A minibinder and its variants against a Shimia DUF6477 family protein

The starting design was a 63-residue minibinder that laid two helices against a largely helical surface of its target, a DUF6477 family protein from Shimia. The structures and binding effects described here may be plausible, but all were computed and none was measured.

Target sequence: MQDILAKLDRLNRPRLLVRAAKAGATEYARDQDLRRHISHRNLPQYSEALSYLYELENTVDQQRRNGSAAYSIVKHIDLLIAMLGEAQLLRATQSF

Starting binder sequence: MDEDEELLKMKEDLKELREIFSELRSKFEKYKDDPEKLKRYERIYRIIAKIAPEIIEYMKKNS

Folding the sequences together gives this model.
Amino acid sequence: MQDILAKLDRLNRPRLLVRAAKAGATEYARDQDLRRHISHRNLPQYSEALSYLYELENTVDQQRRNGSAAYSIVKHIDLLIAMLGEAQLLRATQSF
Amino acid sequence: MDEDEELLKMKEDLKELREIFSELRSKFEKYKDDPEKLKRYERIYRIIAKIAPEIIEYMKKNS
Repeated sequence: MQDILAKLDRLNRPRLLVRAAKAGATEYARDQDLRRHISHRNLPQYSEALSYLYELENTVDQQRRNGSAAYSIVKHIDLLIAMLGEAQLLRATQSF
Repeated sequence: MDEDEELLKMKEDLKELREIFSELRSKFEKYKDDPEKLKRYERIYRIIAKIAPEIIEYMKKNS
């Protein structure tokens, strides 16, 4: 099933992080922002990138919920920016 | 009643802002000679400064 956009709509994250990610996504630059999370020579297509980012973000959010010393709130925001940026690009390819 | 719920959410926002700025301050010092890494953290700072100016001003007065 490829309803990754629906999965993103159901995410429940702190409102400050979501607001920061939405603001950052308006300046999203795929070649710079996505490469911080995906180290492939060729960047994947929007849907594939988004699926990878979704799994990665889930792990980071578990670190936040668990109070892990590895958790970085700045990196979490940066990851959410990439997810929203890729989601916007994916939606644009499916436009009405 | 909705005012009490909003105050709780603002306290959570403030806690998260303090965590963000604490991490940013640490990273700015750690990477002061690495402009490529600093770009990432400077961008996050600008985003936060745009969306929560009142909370940021409050934190400056209490630092």

Along the binder's first helix, E6, K9 and D13 gathered around target R15, with both acids forming salt bridges to it. Farther on, binder I20 and L24 covered a hydrophobic patch made of target I73, V74 and I77, while binder E23 hydrogen-bonded to its edge. The second helix brought R40 and R43 to the target's charged D33, R36 and D78, and set I47 and I51 against the target helix around A20. Each variant was made from the best design so far, called the parent, and compared with it.

The first substitution, E23D in the first helix, left predicted binding about the same. Glutamate had hydrogen-bonded to target S72 and to the backbone of I73 and V74, and the shorter aspartate kept those bonds, while binder K27 gained contacts with target S72 and K75. Either acid seems suited to the exposed backbone at the start of this target helix. The parent retained E23.

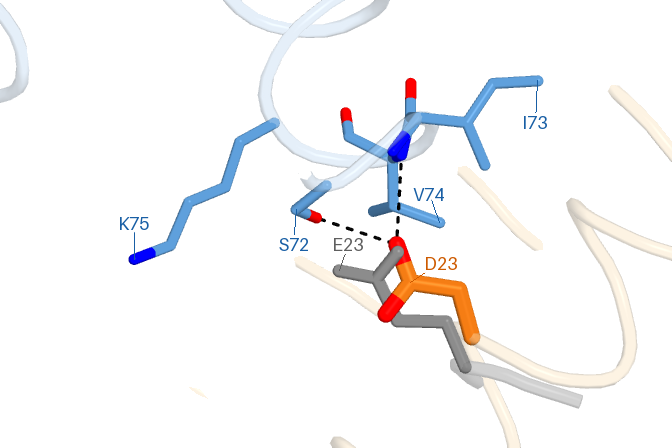
E23D beside target S72, I73, V74 and K75, with the old side chain in gray, the new one in orange and target residues in blue. Here and below, any dashes link polar atoms that lie close in one sampled model; the text goes by what most predictions agree on, which may be fewer bonds.

At the same position, E23F performed on a par with the parent in silico. Phenylalanine gave up the hydrogen bonds and lay against target I73 and V74, as several contacts shifted elsewhere. Hydrophobic contact may have made up for the lost polar bonds, which evidently were not essential in the model.

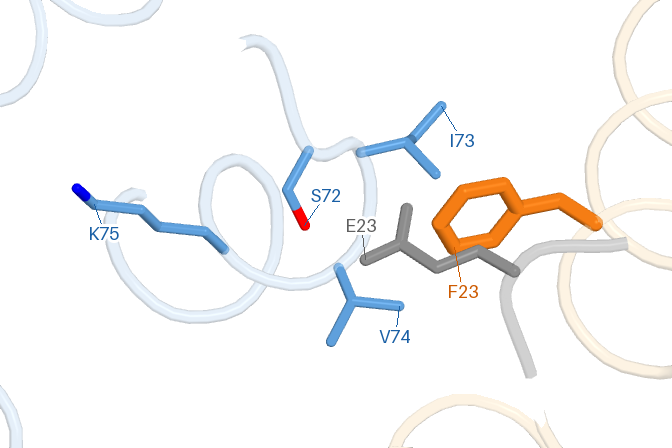
E23F with target S72, I73, V74 and K75.

K50Q, in the second helix, made no appreciable difference to the modelled interaction. Neither lysine nor glutamine kept a lasting contact with the target, so removing this charge probably had little to act on. Binder E23 lost its hydrogen bond to the backbone of target V74 without evident cost.

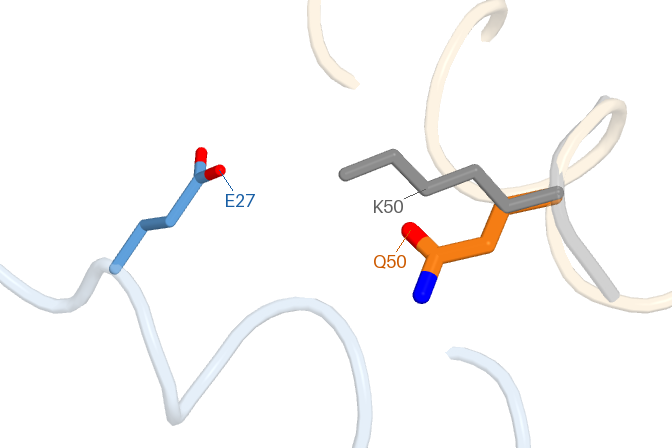
K50Q shown with target E27.

The K9R variant was predicted to bind about as well as the parent. Arginine rested against target R15 just as lysine had, preserving a long, positive side chain at this first-helix position. With the chemistry so similar, there was little obvious to gain, and the starting design remained the parent.

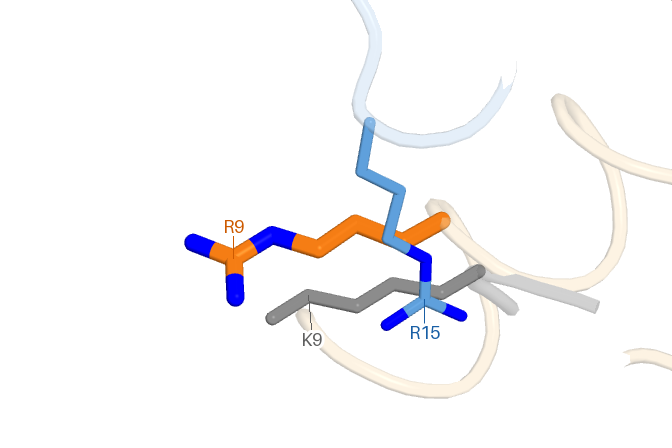
K9R beside target R15.

With R40V, in the second helix, the design was predicted to bind better. Arginine had formed a salt bridge with target D78, but it also pressed against the like-charged target R36. Valine touched D78 without carrying a charge, and binder I44 gained contact with target I77. Relief from repulsion, perhaps with a closer fit nearby, plausibly outweighed the lost salt bridge. This variant became the parent.

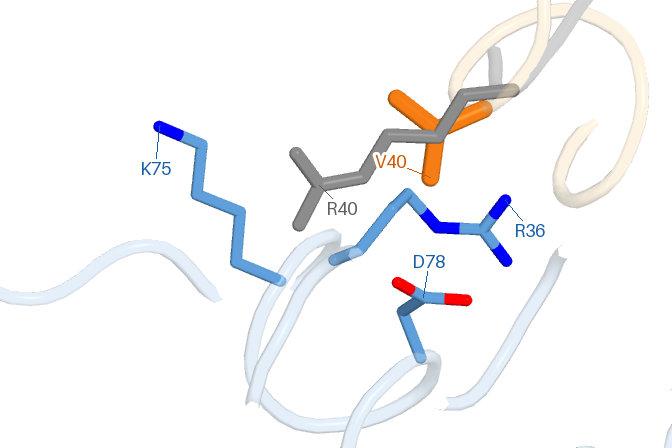
R40V among target R36, K75 and D78.

D13F, in the first helix, weakened the modelled interaction. Aspartate had paired with target R15, whereas phenylalanine lay against R15 and L16 with no charge to offer. The salt bridge from binder E6 to R15 also disappeared, and binder K9 now had its positive charge near that arginine. The added hydrophobic contact apparently could not repay the disruption of this charged cluster, and D13 stayed.

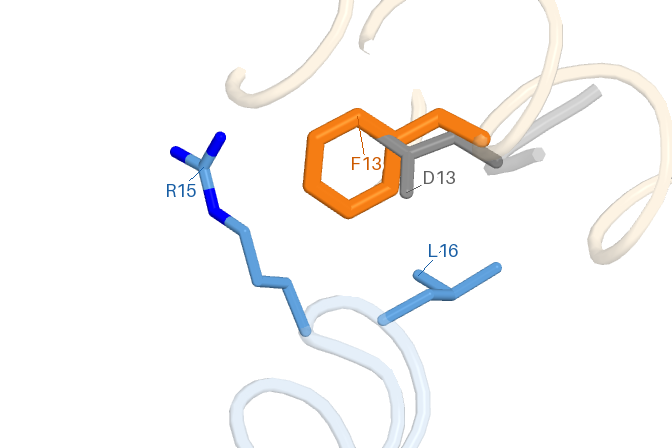
D13F next to target R15 and L16.

Shortening a first-helix side chain with L17A left the design level with its parent in silico. Leucine had rested on target L16, which alanine only grazed. Meanwhile binder I55 reached target L16, and binder E16 met target L17. These new contacts may have compensated, or the original leucine contact may have contributed little.

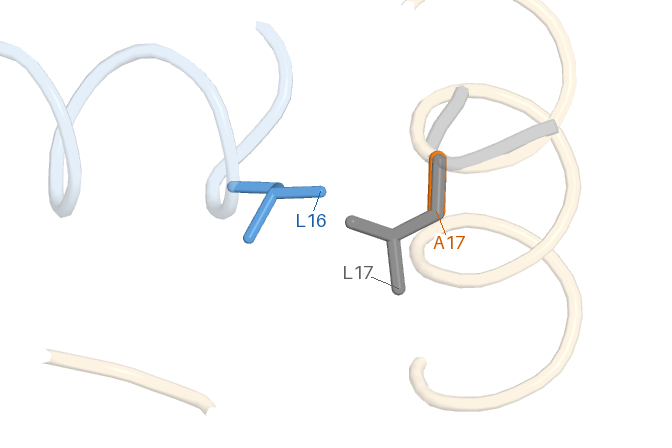
L17A with target L16.

M10L had no clear effect on predicted binding. Methionine at this first-helix position only brushed target R15, and leucine did the same. Exchanging one hydrophobic side chain for another at the fringe of the interface presumably changed little of the surface presented to the target.

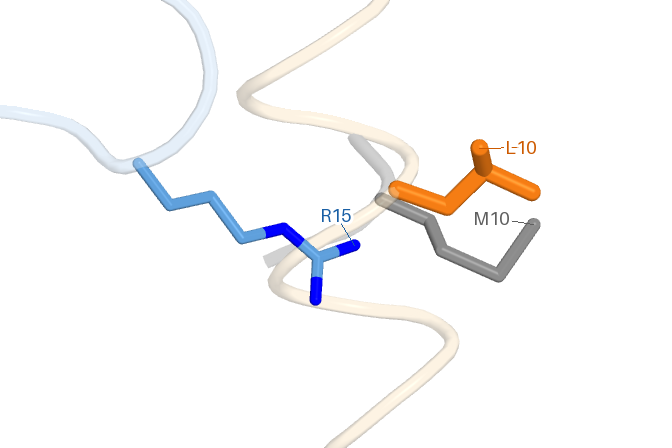
M10L near target R15.

The second-helix variant R43Y neither outperformed nor underperformed the parent in silico. Arginine had made a hydrogen bond to the backbone of target G24 and a salt bridge with D33, while sitting near the positive R36. Tyrosine exchanged all of this for contact with target I81, and binder I44 reached target D78. Losing attraction and repulsion together, with some new packing, may have amounted to an even trade.

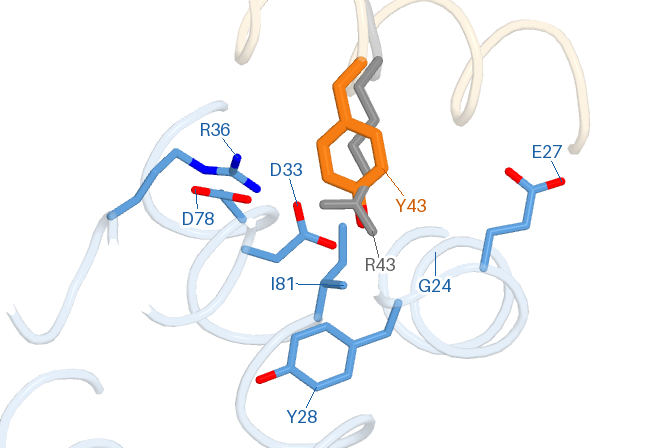
R43Y amid target G24, E27, Y28, D33, R36, D78 and I81.

After E19M, in the first helix, the modelled interaction was about as strong as before. Glutamate had leaned on target I73, and methionine touched both I73 and Y71. A flexible hydrophobic chain suits such neighbours, but the extra contact brought no predicted advantage, so the substitution was not carried forward.

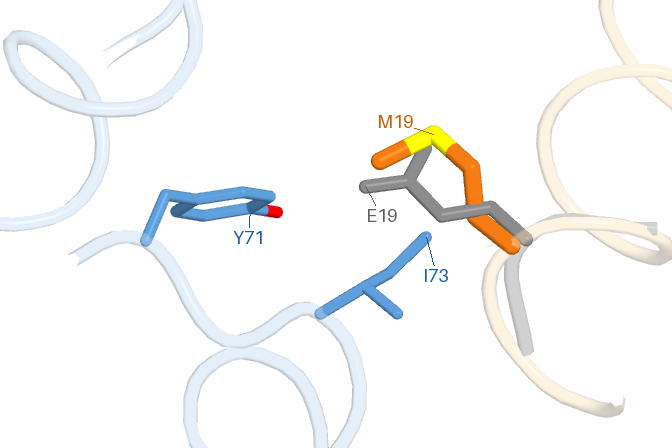
E19M beside target Y71 and I73.

Reversing a charge with K9E gave a variant predicted to bind much like the parent. Glutamate kept lysine's contact with target R15 and added a salt bridge to it. Binder E6 and D13 already paired with that arginine, so another acid may have had little left to contribute.

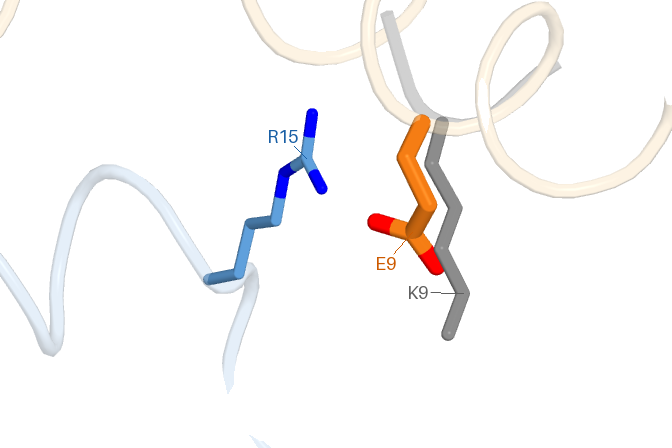
K9E next to target R15.

E16I left the modelled interface neither better nor worse. In the parent, this first-helix glutamate lay against target P14 and I73. Isoleucine kept P14 but touched target L16 in place of I73. The substitution thus swapped one hydrophobic neighbour for another, which may be why a greasier side chain gained nothing.

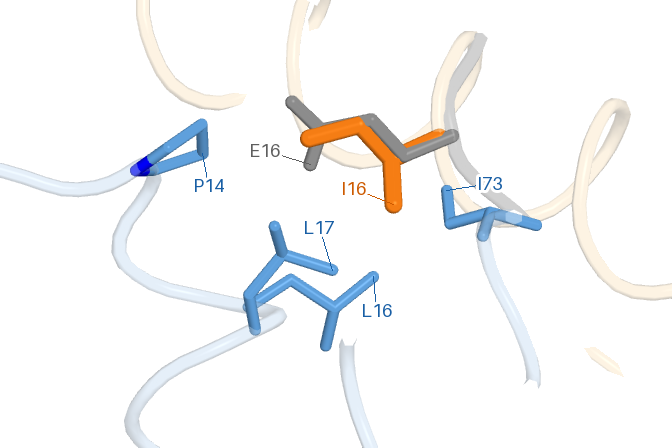
E16I with target P14, L16, L17 and I73.

The E19Q variant matched the parent in silico. Glutamine, similar in size to glutamate but neutral, maintained the contact with target I73. Together with the methionine result, this suggested that the charge at binder position 19 mattered little. The parent still carried only R40V.

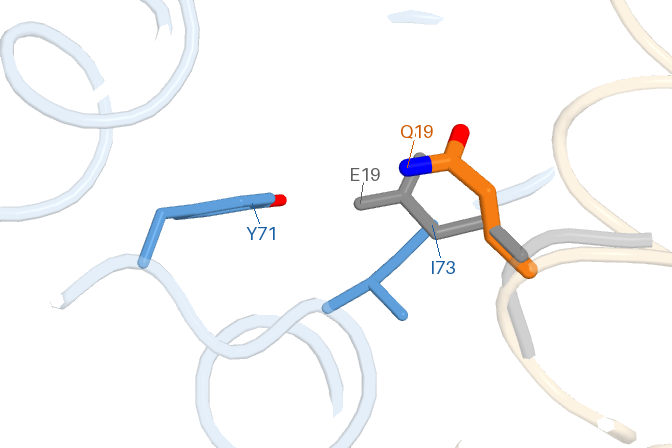
E19Q near target Y71 and I73.

With I51L, in the second helix, the modelled interface improved. In the parent, isoleucine touched target R19 and A20 and made a backbone hydrogen bond to R19. Leucine lacked that bond but lay against target L16 as well as R19 and A20. Along the same helix, binder R46 gained a salt bridge with target E27, binder I47 reached target A23, and binder I44 met target D78. In exchange, binder E23 and R43 lost hydrogen bonds to the backbone of target V74 and G24, respectively, and binder V40 parted from D78. Leucine branches farther from the backbone than isoleucine and is more at home in a helix, so it may have let the whole helix settle more favorably. The design carrying R40V and I51L became the parent.

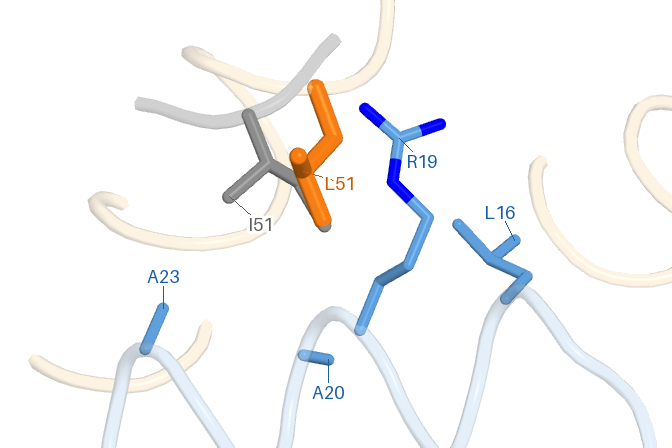
I51L against target L16, R19, A20 and A23.

Y45L, also in the second helix, underperformed in silico. Neither tyrosine nor leucine had a persistent contact with the target, and the only loss at the interface was between binder I44 and target D78. The contacts do little to explain this result. The large ring may have supported the binder's own fold, and the parent kept it.

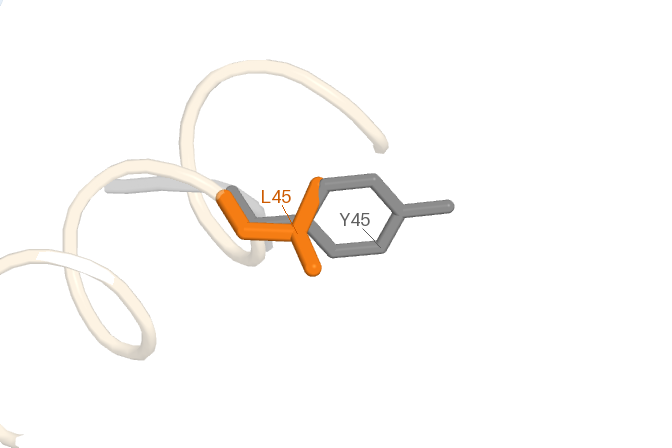
Y45L on the binder, with no target residue close enough to be drawn.

E19M was then made in the current parent, and predicted binding again held steady. This time methionine touched only target I73, as glutamate did, and the salt bridge between binder R46 and target E27 was lost. In neither background did a hydrophobic side chain here offer a computed benefit.

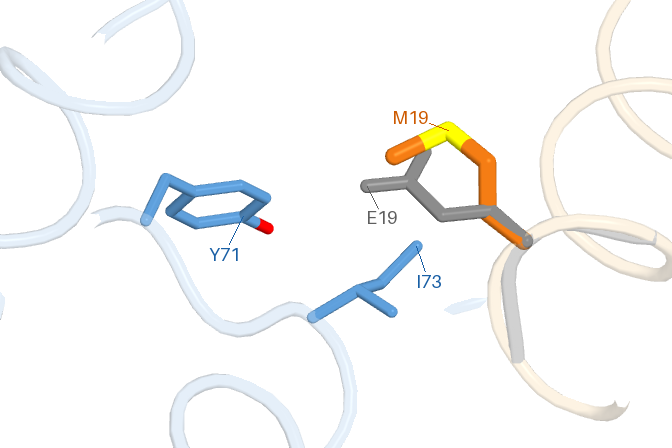
E19M shown with target Y71 and I73.

The E6Y variant was predicted to bind far worse. Glutamate, near the start of the first helix, had formed a salt bridge with target R15, and tyrosine found no stable partner on the target. The second helix also changed, as binder R43 and R46 lost their salt bridges with target D78 and E27, and binder I47 left target A23. The contacts given up with I51L returned, but did not rescue the variant. As with D13F, removing an acid from beside R15 appeared costly, although the distant changes may have added to the damage. The parent kept E6.

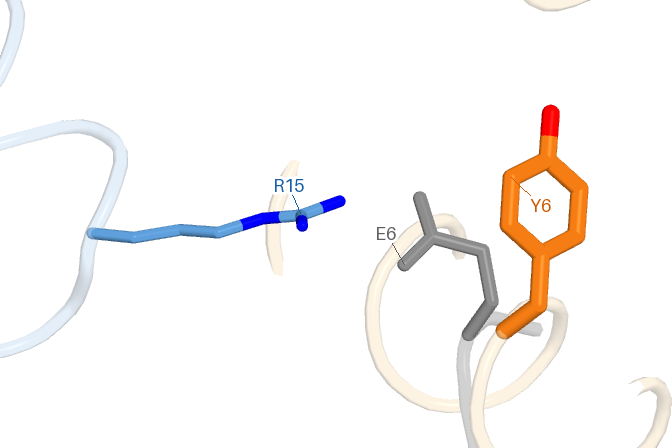
E6Y with target R15.

V40S left the strength of the modelled interaction essentially unchanged. Serine touched target R36 as valine did in this parent, while binder R43 and I44 gained contacts with target I81 and I77, respectively. That a small polar residue served equally well suggests the earlier gain at position 40 came from removing arginine more than from valine's hydrophobicity. V40 was retained.

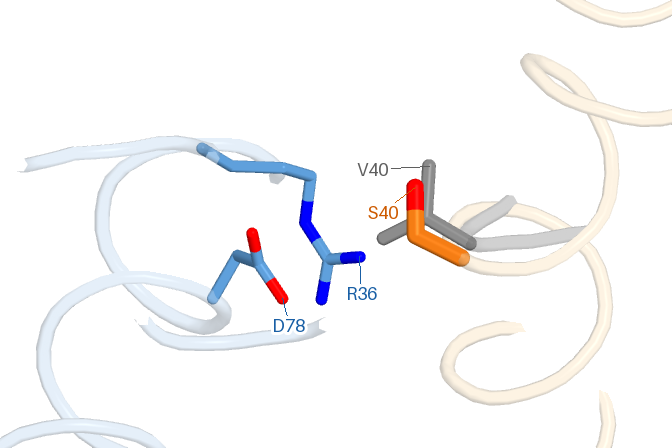
V40S beside target R36 and D78.

The best design overall carried R40V and I51L, and it was predicted to bind far better than the starting design, with a confidently modelled interface.

Final binder sequence: MDEDEELLKMKEDLKELREIFSELRSKFEKYKDDPEKLKVYERIYRIIAKLAPEIIEYMKKNS

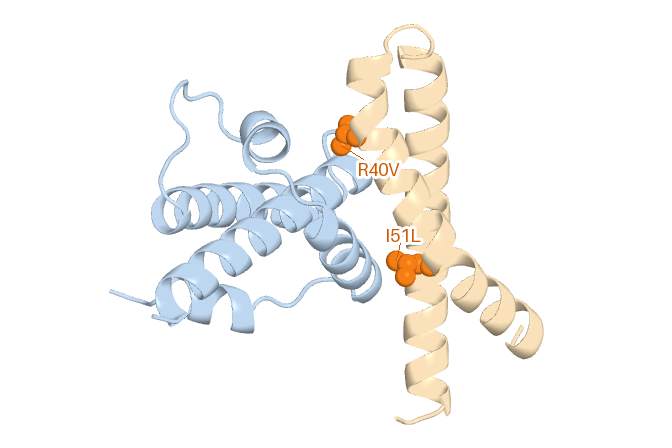
The whole final complex, with the target in pale blue, the binder in pale orange and the side chains changed by R40V and I51L as orange spheres.

For this target, the predictions favor acids at binder positions 6 and 13, where they can pair with target R15. An aromatic replacement at either was harmful, most of all at position 6, while a further acid at position 9 added nothing clear. The favored design covers target I73, V74 and I77 with binder I20, L24, Y41 and I44, though these hydrophobic residues were never varied. On the second helix, the predictions prefer a small neutral side chain at position 40, beside target R36, and leucine over isoleucine at position 51, against target L16, R19 and A20.

Binder positions 9, 10, 16, 17, 19, 23, 43 and 50 tolerated the substitutions tried, and an added contact was no guarantee of a predicted gain. The changes to avoid, according to the models, are stripping the acids from around target R15, placing arginine at binder position 40, and trading binder Y45 for leucine, even though that tyrosine makes no lasting contact with the target.